Q: What is the target, and where is its site?

A: It is the proteic killer suppression protein of Pseudoxanthomonas winnipegensis, or possibly one domain of it. The site consists of a short helical stretch and nearby loops.

Q: The target sequence is MHITFADAQVRDLCEKSRAAKRHLGDDAAAILHSRLSDLSVAEGIEELPFVISMSGPEKGTIALQDGWLIECTFSSGEPGKPVKGVKIDRIRLHE

The starting binder, a nanobody, is QVQLVESGGGLVQPGRSLRLSCAASGYSYSINLMAWYRQAPGKQRELVASILRNGSTDYADSVKGRFTISRDNGKNTVYLQMNSLKPEDTAVYYCNVNNGWYWGQGTQVTVSS

Computed backbone of the complex, before any changes:
């Protein structure tokens, strides 16, 4: 699926390894980029090899390490349908 | 339309076994993560076991060593072999394919003397 970003700060964390490591630490940064790679090649949510906590038909949360989370919005909410895109909304500590 | 159909539940005595099945259909792409959850009366739904397409598994501590998750990728079907059943395993069991807003009806497992 195609990946977009809510703002330039989120994009930098997702695209620049040094920025991600500085902000998240090495372990969470590695998992962030692994999750993004899996998202980029998947056609649908059910194809993903990791748990997504869905809070509605489009809103999802992906756990990283050390309490970090990805918040994201999928372009499609229909189960079993291909998902064209996902927007990365925030990368944050839970709570 | 996608469909999740759980089966194999029943009433059994403690120490006996049951095997649950769940068939997933209507998906136009490969399903990767398949899982079993359960919900007992008055409790929250909890993850029991999960399995990836590559065969990698994970289990809740309460069932480790007693339950075995397996799958048939050709049929998009996941199984739960439940051995040494205890009264605390009594619940409705649901399968899920990594989409927490779409659930089937589940299958009841009751373990009682």
């Amino acid at each position: 699926m195609h990946i977009t970003f809510a703002d330039a700060q989120v994009r930098d964390l997702c695209e620049k390894s040094r920025a991600a490591k500085r902000h998240l630490g090495d372990d969470a940064a590695a998992i962030l980029h692994s999750r993004l790679s899996d998202l980029s090649v998947a056609e649908g949510i059910e194809e993903l090899p990791f748990v997504i906590s869905m809070s509605g038909p489009e809103k999802g949360t992906i756990a990283l390490q050390d309490g970090w989370l990805i918040e994201c919005t999928f372009s499609s909410g229909e189960p079993g349908k291909p998902v064209k895109g996902v927007k990365i909304d925030r990368i944050r500590l839970h709570e | 339309q996608v469909q999740l159909v759980e089966s194999g539940g029943g009433l059994v005595q403690p120490g006996r076994s049951l095997r649950l099945s769940c068939a997933a259909s209507g998906y136009s792409y490969s399903i990767n993560l398949m899982a079993w959850y359960r919900q007992a009366p008055g409790k929250q739904r909890e993850l029991v076991a999960s399995i990836l397409r590559n065969g990698s598994t994970d289990y809740a501590d309460s069932v480790k060593g007693r339950f075995t998750i397996s799958r048939d990728n050709g049929k998009n079907t996941v199984y739960l072999q439940m051995n040494s059943l205890k009264p605390e395993d009594t619940a409705v069991y649901y399968c899920n394919v990594n989409n927490g807003w779409y659930w089937g009806q589940g299958t009841q497992v009751t373990v009682s003397s």

How should I read the outcomes?

A: Every structure and binding effect here is a model's prediction, presumably a reasonable guess but never a measurement. Numbering runs sequentially along each chain, not by an antibody scheme. Each step makes substitutions in the template, the best binder so far.

Q: What do Y to H at position 27 and N to T at position 32 do?

A: They are predicted to diminish binding greatly. Both lie in CDR1. Y27 rests against target E46 and G80, while N32 hydrogen-bonds to the backbone of target E46 and E47 and touches L48 and P49. The variant cannot be placed reliably, so its contacts are unknown.

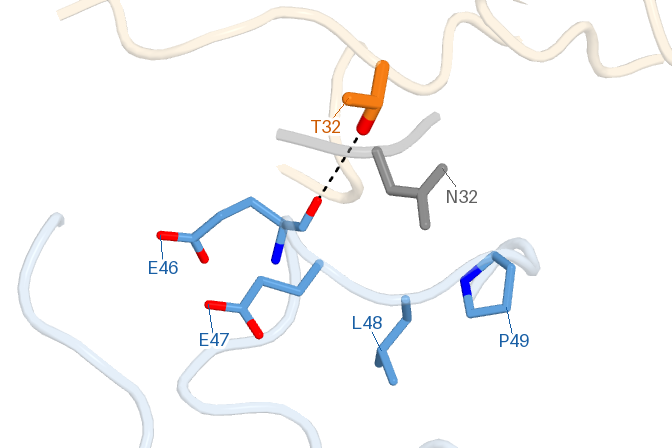
N to T at position 32 beside target E46 to P49, with the old side chain gray, the new one orange and target residues blue. These views use one predicted model apiece and draw its polar contacts as dashes; the discussion ignores those that don't recur across predictions.

Q: And N to S at position 32, with L to E at position 52?

A: That comes out far behind in the prediction, with no dependable pose. Serine may be too short to reproduce N32's bonding. In CDR2, glutamate puts a charge where the binder's L52 meets the nonpolar ring of target P49.

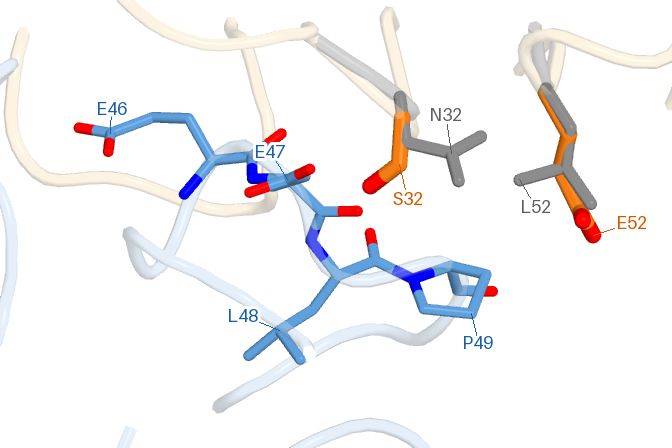
An overlay of N to S at position 32 and L to E at position 52, near target E46 to P49.

Q: What about Y to G at position 29, S to H at position 30 and N to V at position 98?

A: Predicted affinity falls sharply, and the pose is uncertain. In CDR1, Y29 hydrogen-bonds to target E46, which S30 only grazes. In CDR3, N98 bonds to the backbone of target F50 and I52. Glycine and valine have no side-chain groups for such bonds, though the cause cannot be isolated.

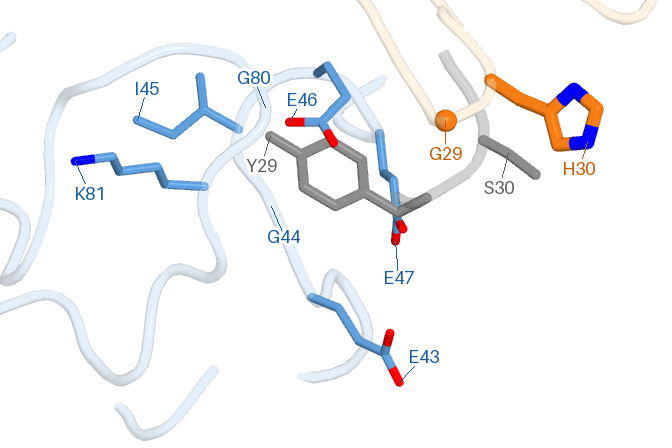
Y to G at position 29 and S to H at position 30, near target E43 to E47 and G80.

Q: How do S to L at position 30, L to P at position 52 and Y to R at position 102 fare?

A: They come out far behind in the prediction, without a settled placement. S30 makes little contact, but binder L52 and CDR3's Y102 lie against target P49 and P79 respectively. Proline may distort CDR2, and arginine gives up an aromatic face suited to a proline ring.

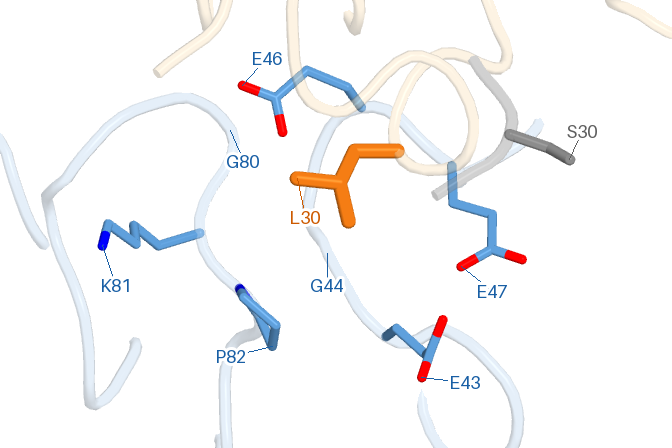
An overlay of S to L at position 30, near target E43, E46, E47 and G80.

Q: Suppose CDR1 takes Y to T at position 27 and I to S at position 31?

A: Predicted affinity drops steeply, and no trustworthy pose emerges. Threonine probably cannot span target E46 and G80 as Y27 does. I31 only brushes target E46, but might help shape its own loop.

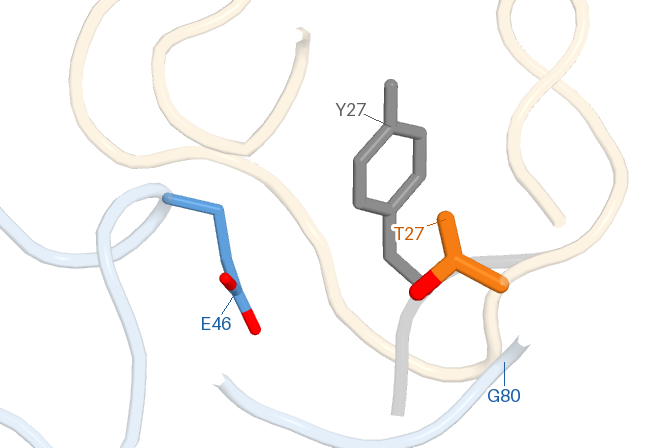
Y to T at position 27, beside target E46 and G80.

Q: What follows from S to R at position 28, G to Y at position 100 and W to L at position 101?

A: The set is predicted to diminish binding severely, leaving the pose unresolved. S28 in CDR1 and G100 in CDR3 hardly meet the target, and both gain bulk. W101 covers target M54, P57 and G77 to P79, a broad surface that leucine is unlikely to match.

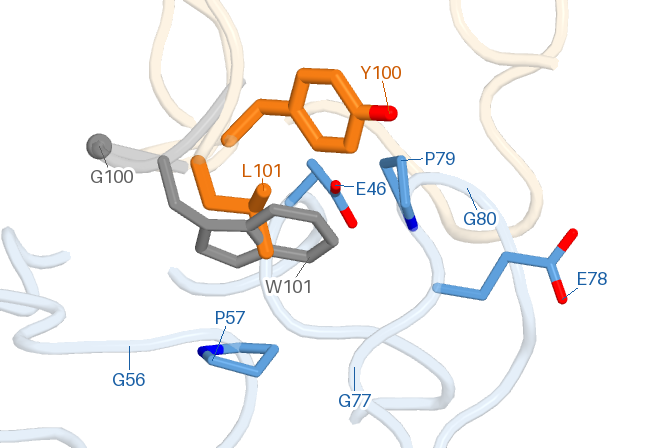
An overlay of W to L at position 101 and G to Y at position 100, near target P57 and G77 to G80.

Q: And L to R at position 33, N to D at position 98 and Y to W at position 102?

A: The variant comes out far behind in the prediction and has no reliable pose. Arginine brings charge to where CDR1's L33 meets hydrophobic target F50 and V51. Aspartate lacks N98's hydrogen-bond donor, and tryptophan enlarges the ring beside target P79. Any of these could contribute.

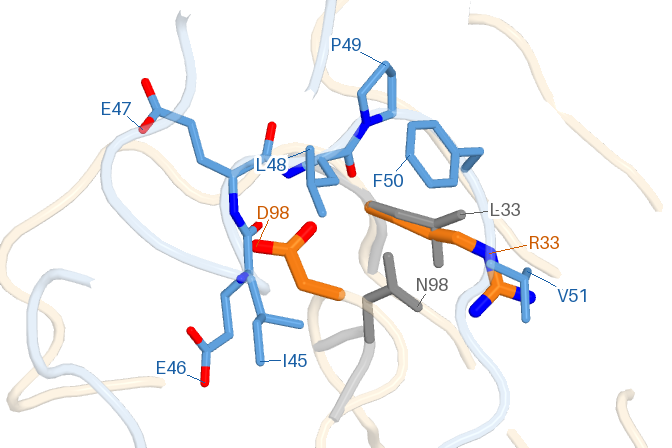
An overlay of N to D at position 98 and L to R at position 33, along target I45 to V51.

Q: What about Y to S at position 29, S to Y at position 30 and I to V at position 31?

A: Predicted affinity rises, and this CDR1 variant becomes the template. Y30 now lies against target E47, S29 makes no lasting contact, and V31 skims target E46 as isoleucine did. Binder W101 gains target S55, while V97 and N99 lose target E46. The hydrogen bonds from Y29 and N99 to that glutamate thus appear dispensable. The new tyrosine contact may compensate, but the substitutions cannot be credited separately.

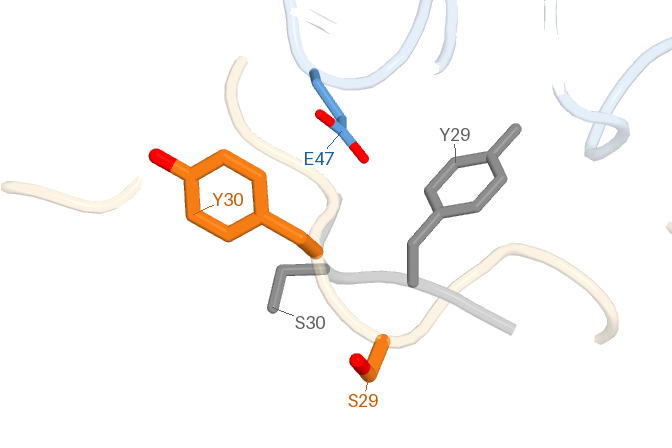
An overlay of Y to S at position 29 and S to Y at position 30, beside target E47.

Q: How about S to N at position 28, N to Y at position 32 and L to R at position 52?

A: Predicted affinity falls far below the template's, and the placement is unclear. S28 is peripheral, but tyrosine may be too large for N32's place against the target backbone. Arginine also replaces a nonpolar partner for target P49 with a charged one.

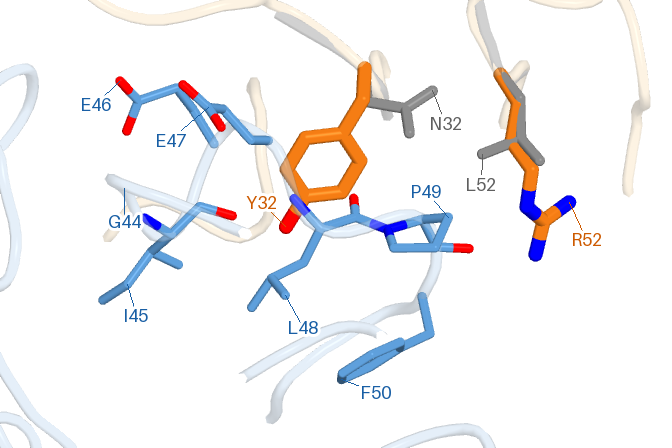
An overlay of N to Y at position 32 and L to R at position 52, along target G44 to F50.

Q: What do L to M at position 33 and G to Y at position 100 do?

A: They are predicted to diminish binding markedly, with no convincing pose. Methionine stays hydrophobic but may fit target F50 and V51 less snugly than leucine. Tyrosine adds a large ring where G100 just grazes target M54. The contacts do not settle which matters.

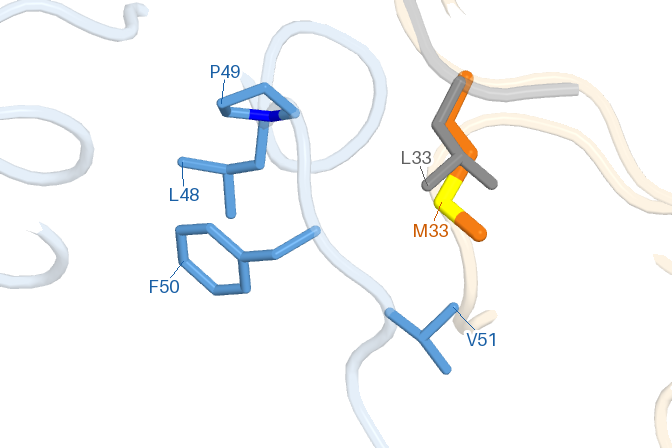
An overlay of L to M at position 33, beside target L48 to V51.

Q: And N to I at position 32, N to L at position 99 and W to D at position 101?

A: That comes out far behind in the prediction and cannot be positioned with confidence. Isoleucine removes N32's polar amide. In this template's CDR3, N99 touches target P79 and W101 covers target S55 to P57, a surface that a small, charged aspartate would probably leave bare.

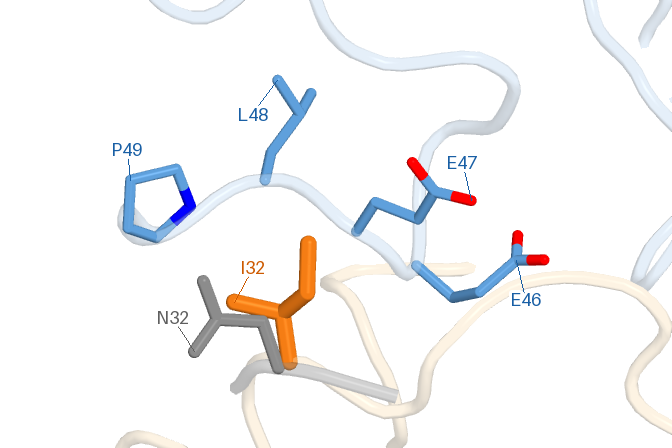
An overlay of N to I at position 32, beside target E46 to P49.

Q: What happens with N to A at position 98 and G to F at position 100?

A: Predicted affinity falls. N98's hydrogen bonds to the backbone of target L48, F50 and I52 disappear. A98 instead touches target I45 and E46, and F100 meets target I45 and P79. Binder N99 now bonds to the backbone of target F50 and contacts V51 and I52. These gains may not repay the lost bonds, and the template stays.

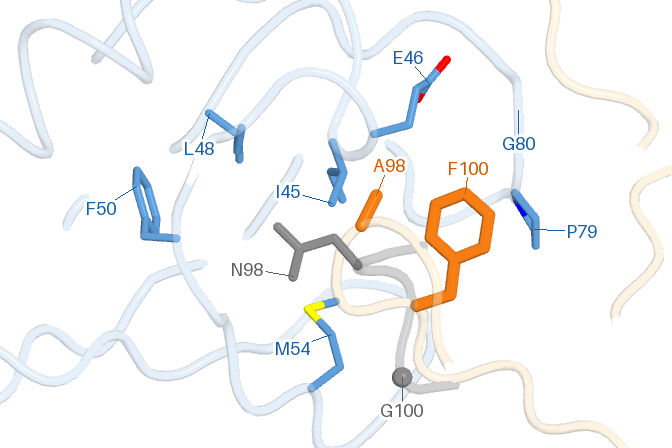
N to A at position 98 and G to F at position 100, among target I45, E46, F50, M54 and P79.

Q: What about Y to M at position 30, N to T at position 32 and W to T at position 101?

A: The combination is predicted to diminish binding heavily, and its pose is indeterminate. It removes the aromatic rings lying against target E47 and S55 to P57, along with N32's amide, so several contacts are at risk together.

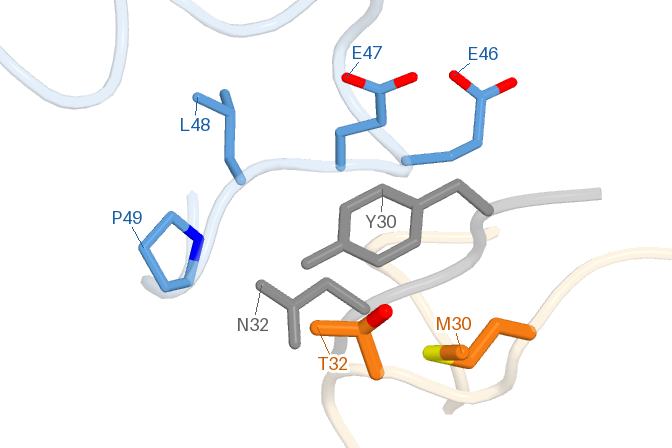
N to T at position 32 and Y to M at position 30, near target E46 to P49.

Q: And G to Q at position 26, N to L at position 98 and G to Y at position 100?

A: Predicted affinity drops a long way, with no credible placement. G26 in CDR1 has no persistent target contact. Leucine cannot make N98's side-chain bonds to the target backbone, and together with tyrosine it may crowd CDR3.

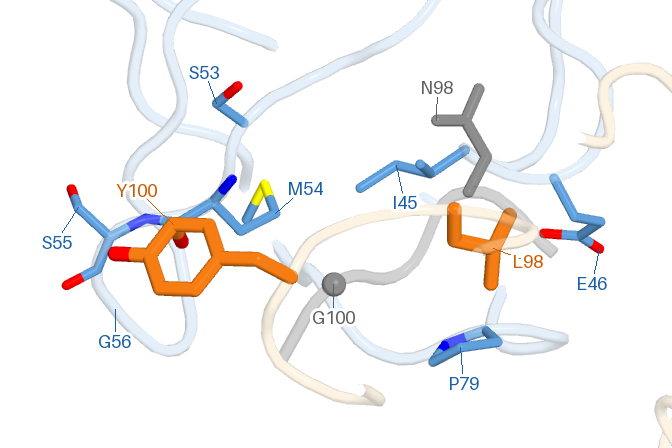
N to L at position 98 and G to Y at position 100, near target I45, E46, M54 and P79.

Q: How do N to G at position 98 and G to I at position 100 fare?

A: They are predicted to boost binding greatly, and this becomes the template. G98 only brushes target I45 and E46, while I100 rests against target P79. Binder N99 takes over the hydrogen bonds to the backbone of target F50 and I52 and also contacts V51. With alanine and phenylalanine at these positions, N99 makes the F50 bond but not the I52 bond. Glycine's flexibility and isoleucine's more compact shape may together let the loop settle better.

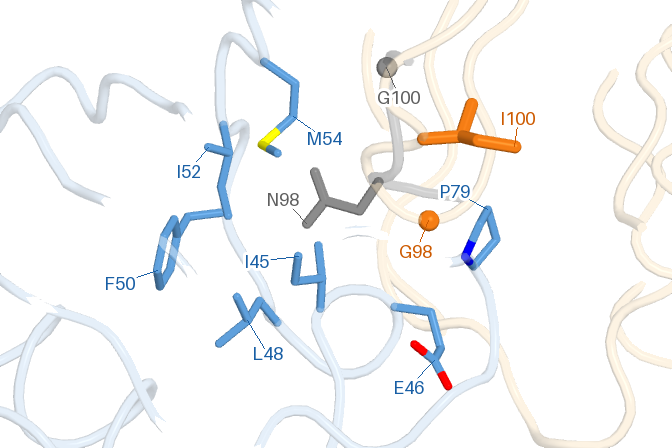
N to G at position 98 and G to I at position 100, among target I45, E46, F50, I52 and P79.

Q: What do Y to F at position 27 and L to A at position 33 do?

A: They come out far behind in the prediction. Y27 touches target E46, P79 and G80, whereas F27, without the hydroxyl, holds no stable contact. A33 scarcely reaches target F50 and V51, and framework V2 loses target P79. Binder G98 and N99 gain hydrogen bonds to the backbone of target E46 and I45 respectively, which apparently cannot offset the lost packing.

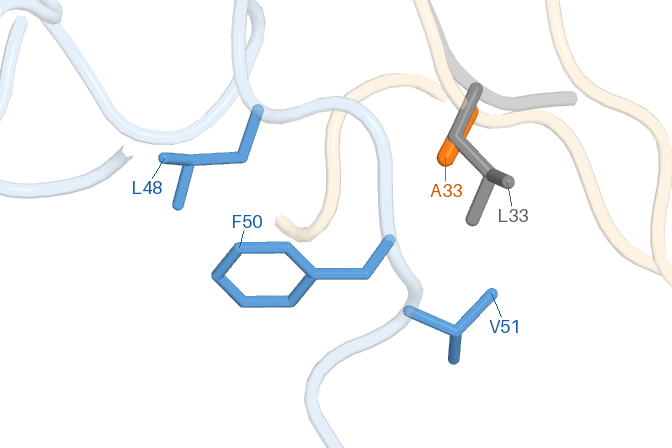
L to A at position 33, beside target L48, F50 and V51.

Q: And L to M at position 33, N to D at position 99 and Y to P at position 102?

A: Predicted affinity falls sharply, and the pose is doubtful. Aspartate cannot donate hydrogen bonds to target backbone carbonyls as N99's amide can. Proline removes the aromatic ring against target P79, and methionine alters the fit at target F50 and V51.

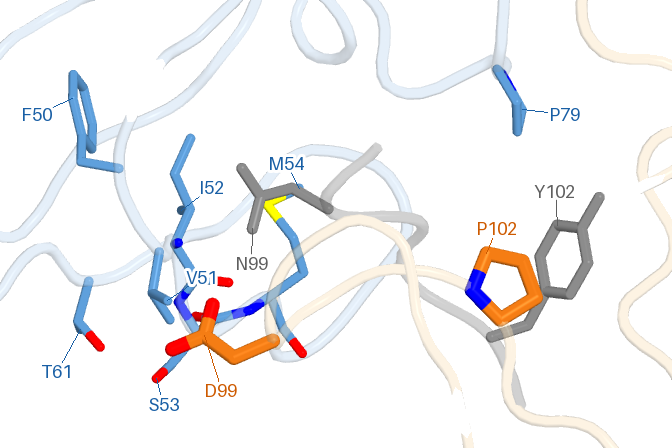
An overlay of N to D at position 99 and Y to P at position 102, near target F50 to M54 and P79.

Q: What about Y to K at position 27, N to H at position 32 and Y to E at position 102?

A: These are predicted to diminish binding greatly, with no secure pose. Both tyrosines beside target P79 become flexible, charged residues, and histidine may not reproduce N32's geometry against the target backbone.

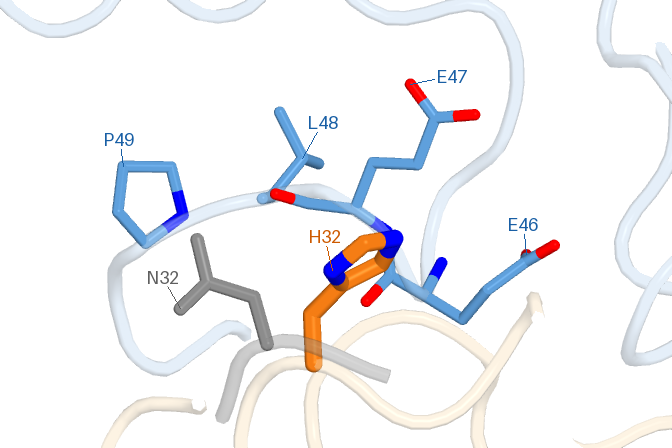
An overlay of N to H at position 32, beside target E46 to P49.

Q: Which design is best overall?

A: The one carrying S29, Y30, V31, G98 and I100. It comes out far ahead of the start in the prediction, with a moderately confident interface.

Its sequence is QVQLVESGGGLVQPGRSLRLSCAASGYSSYVNLMAWYRQAPGKQRELVASILRNGSTDYADSVKGRFTISRDNGKNTVYLQMNSLKPEDTAVYYCNVGNIWYWGQGTQVTVSS

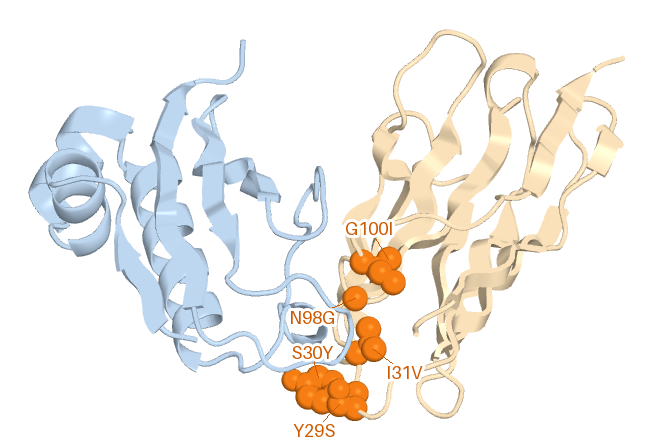
The whole final complex, with the target pale blue, the binder pale orange and side chains that differ from the start as orange spheres.

Q: What does this target want from a binder?

A: The predictions favor small amides that hydrogen-bond to its exposed backbone: binder N32 at target E46 and E47, and N99 at target F50 and I52, with G98 and I100 flanking the latter asparagine.

Around those bonds they favor nonpolar and aromatic packing. Binder L33 meets target F50 and V51, binder L52 meets target P49, and Y30 meets target E47. W101 covers target M54, G56 and P57, while binder V2, Y27, I100 and Y102 gather around target P79.

They disfavor replacing N32, shrinking Y27, L33 or W101, placing charge against the hydrophobic patches, and putting an aromatic ring at position 100. Every step combines substitutions, so these preferences are inferred from patterns, and none is established for a single position.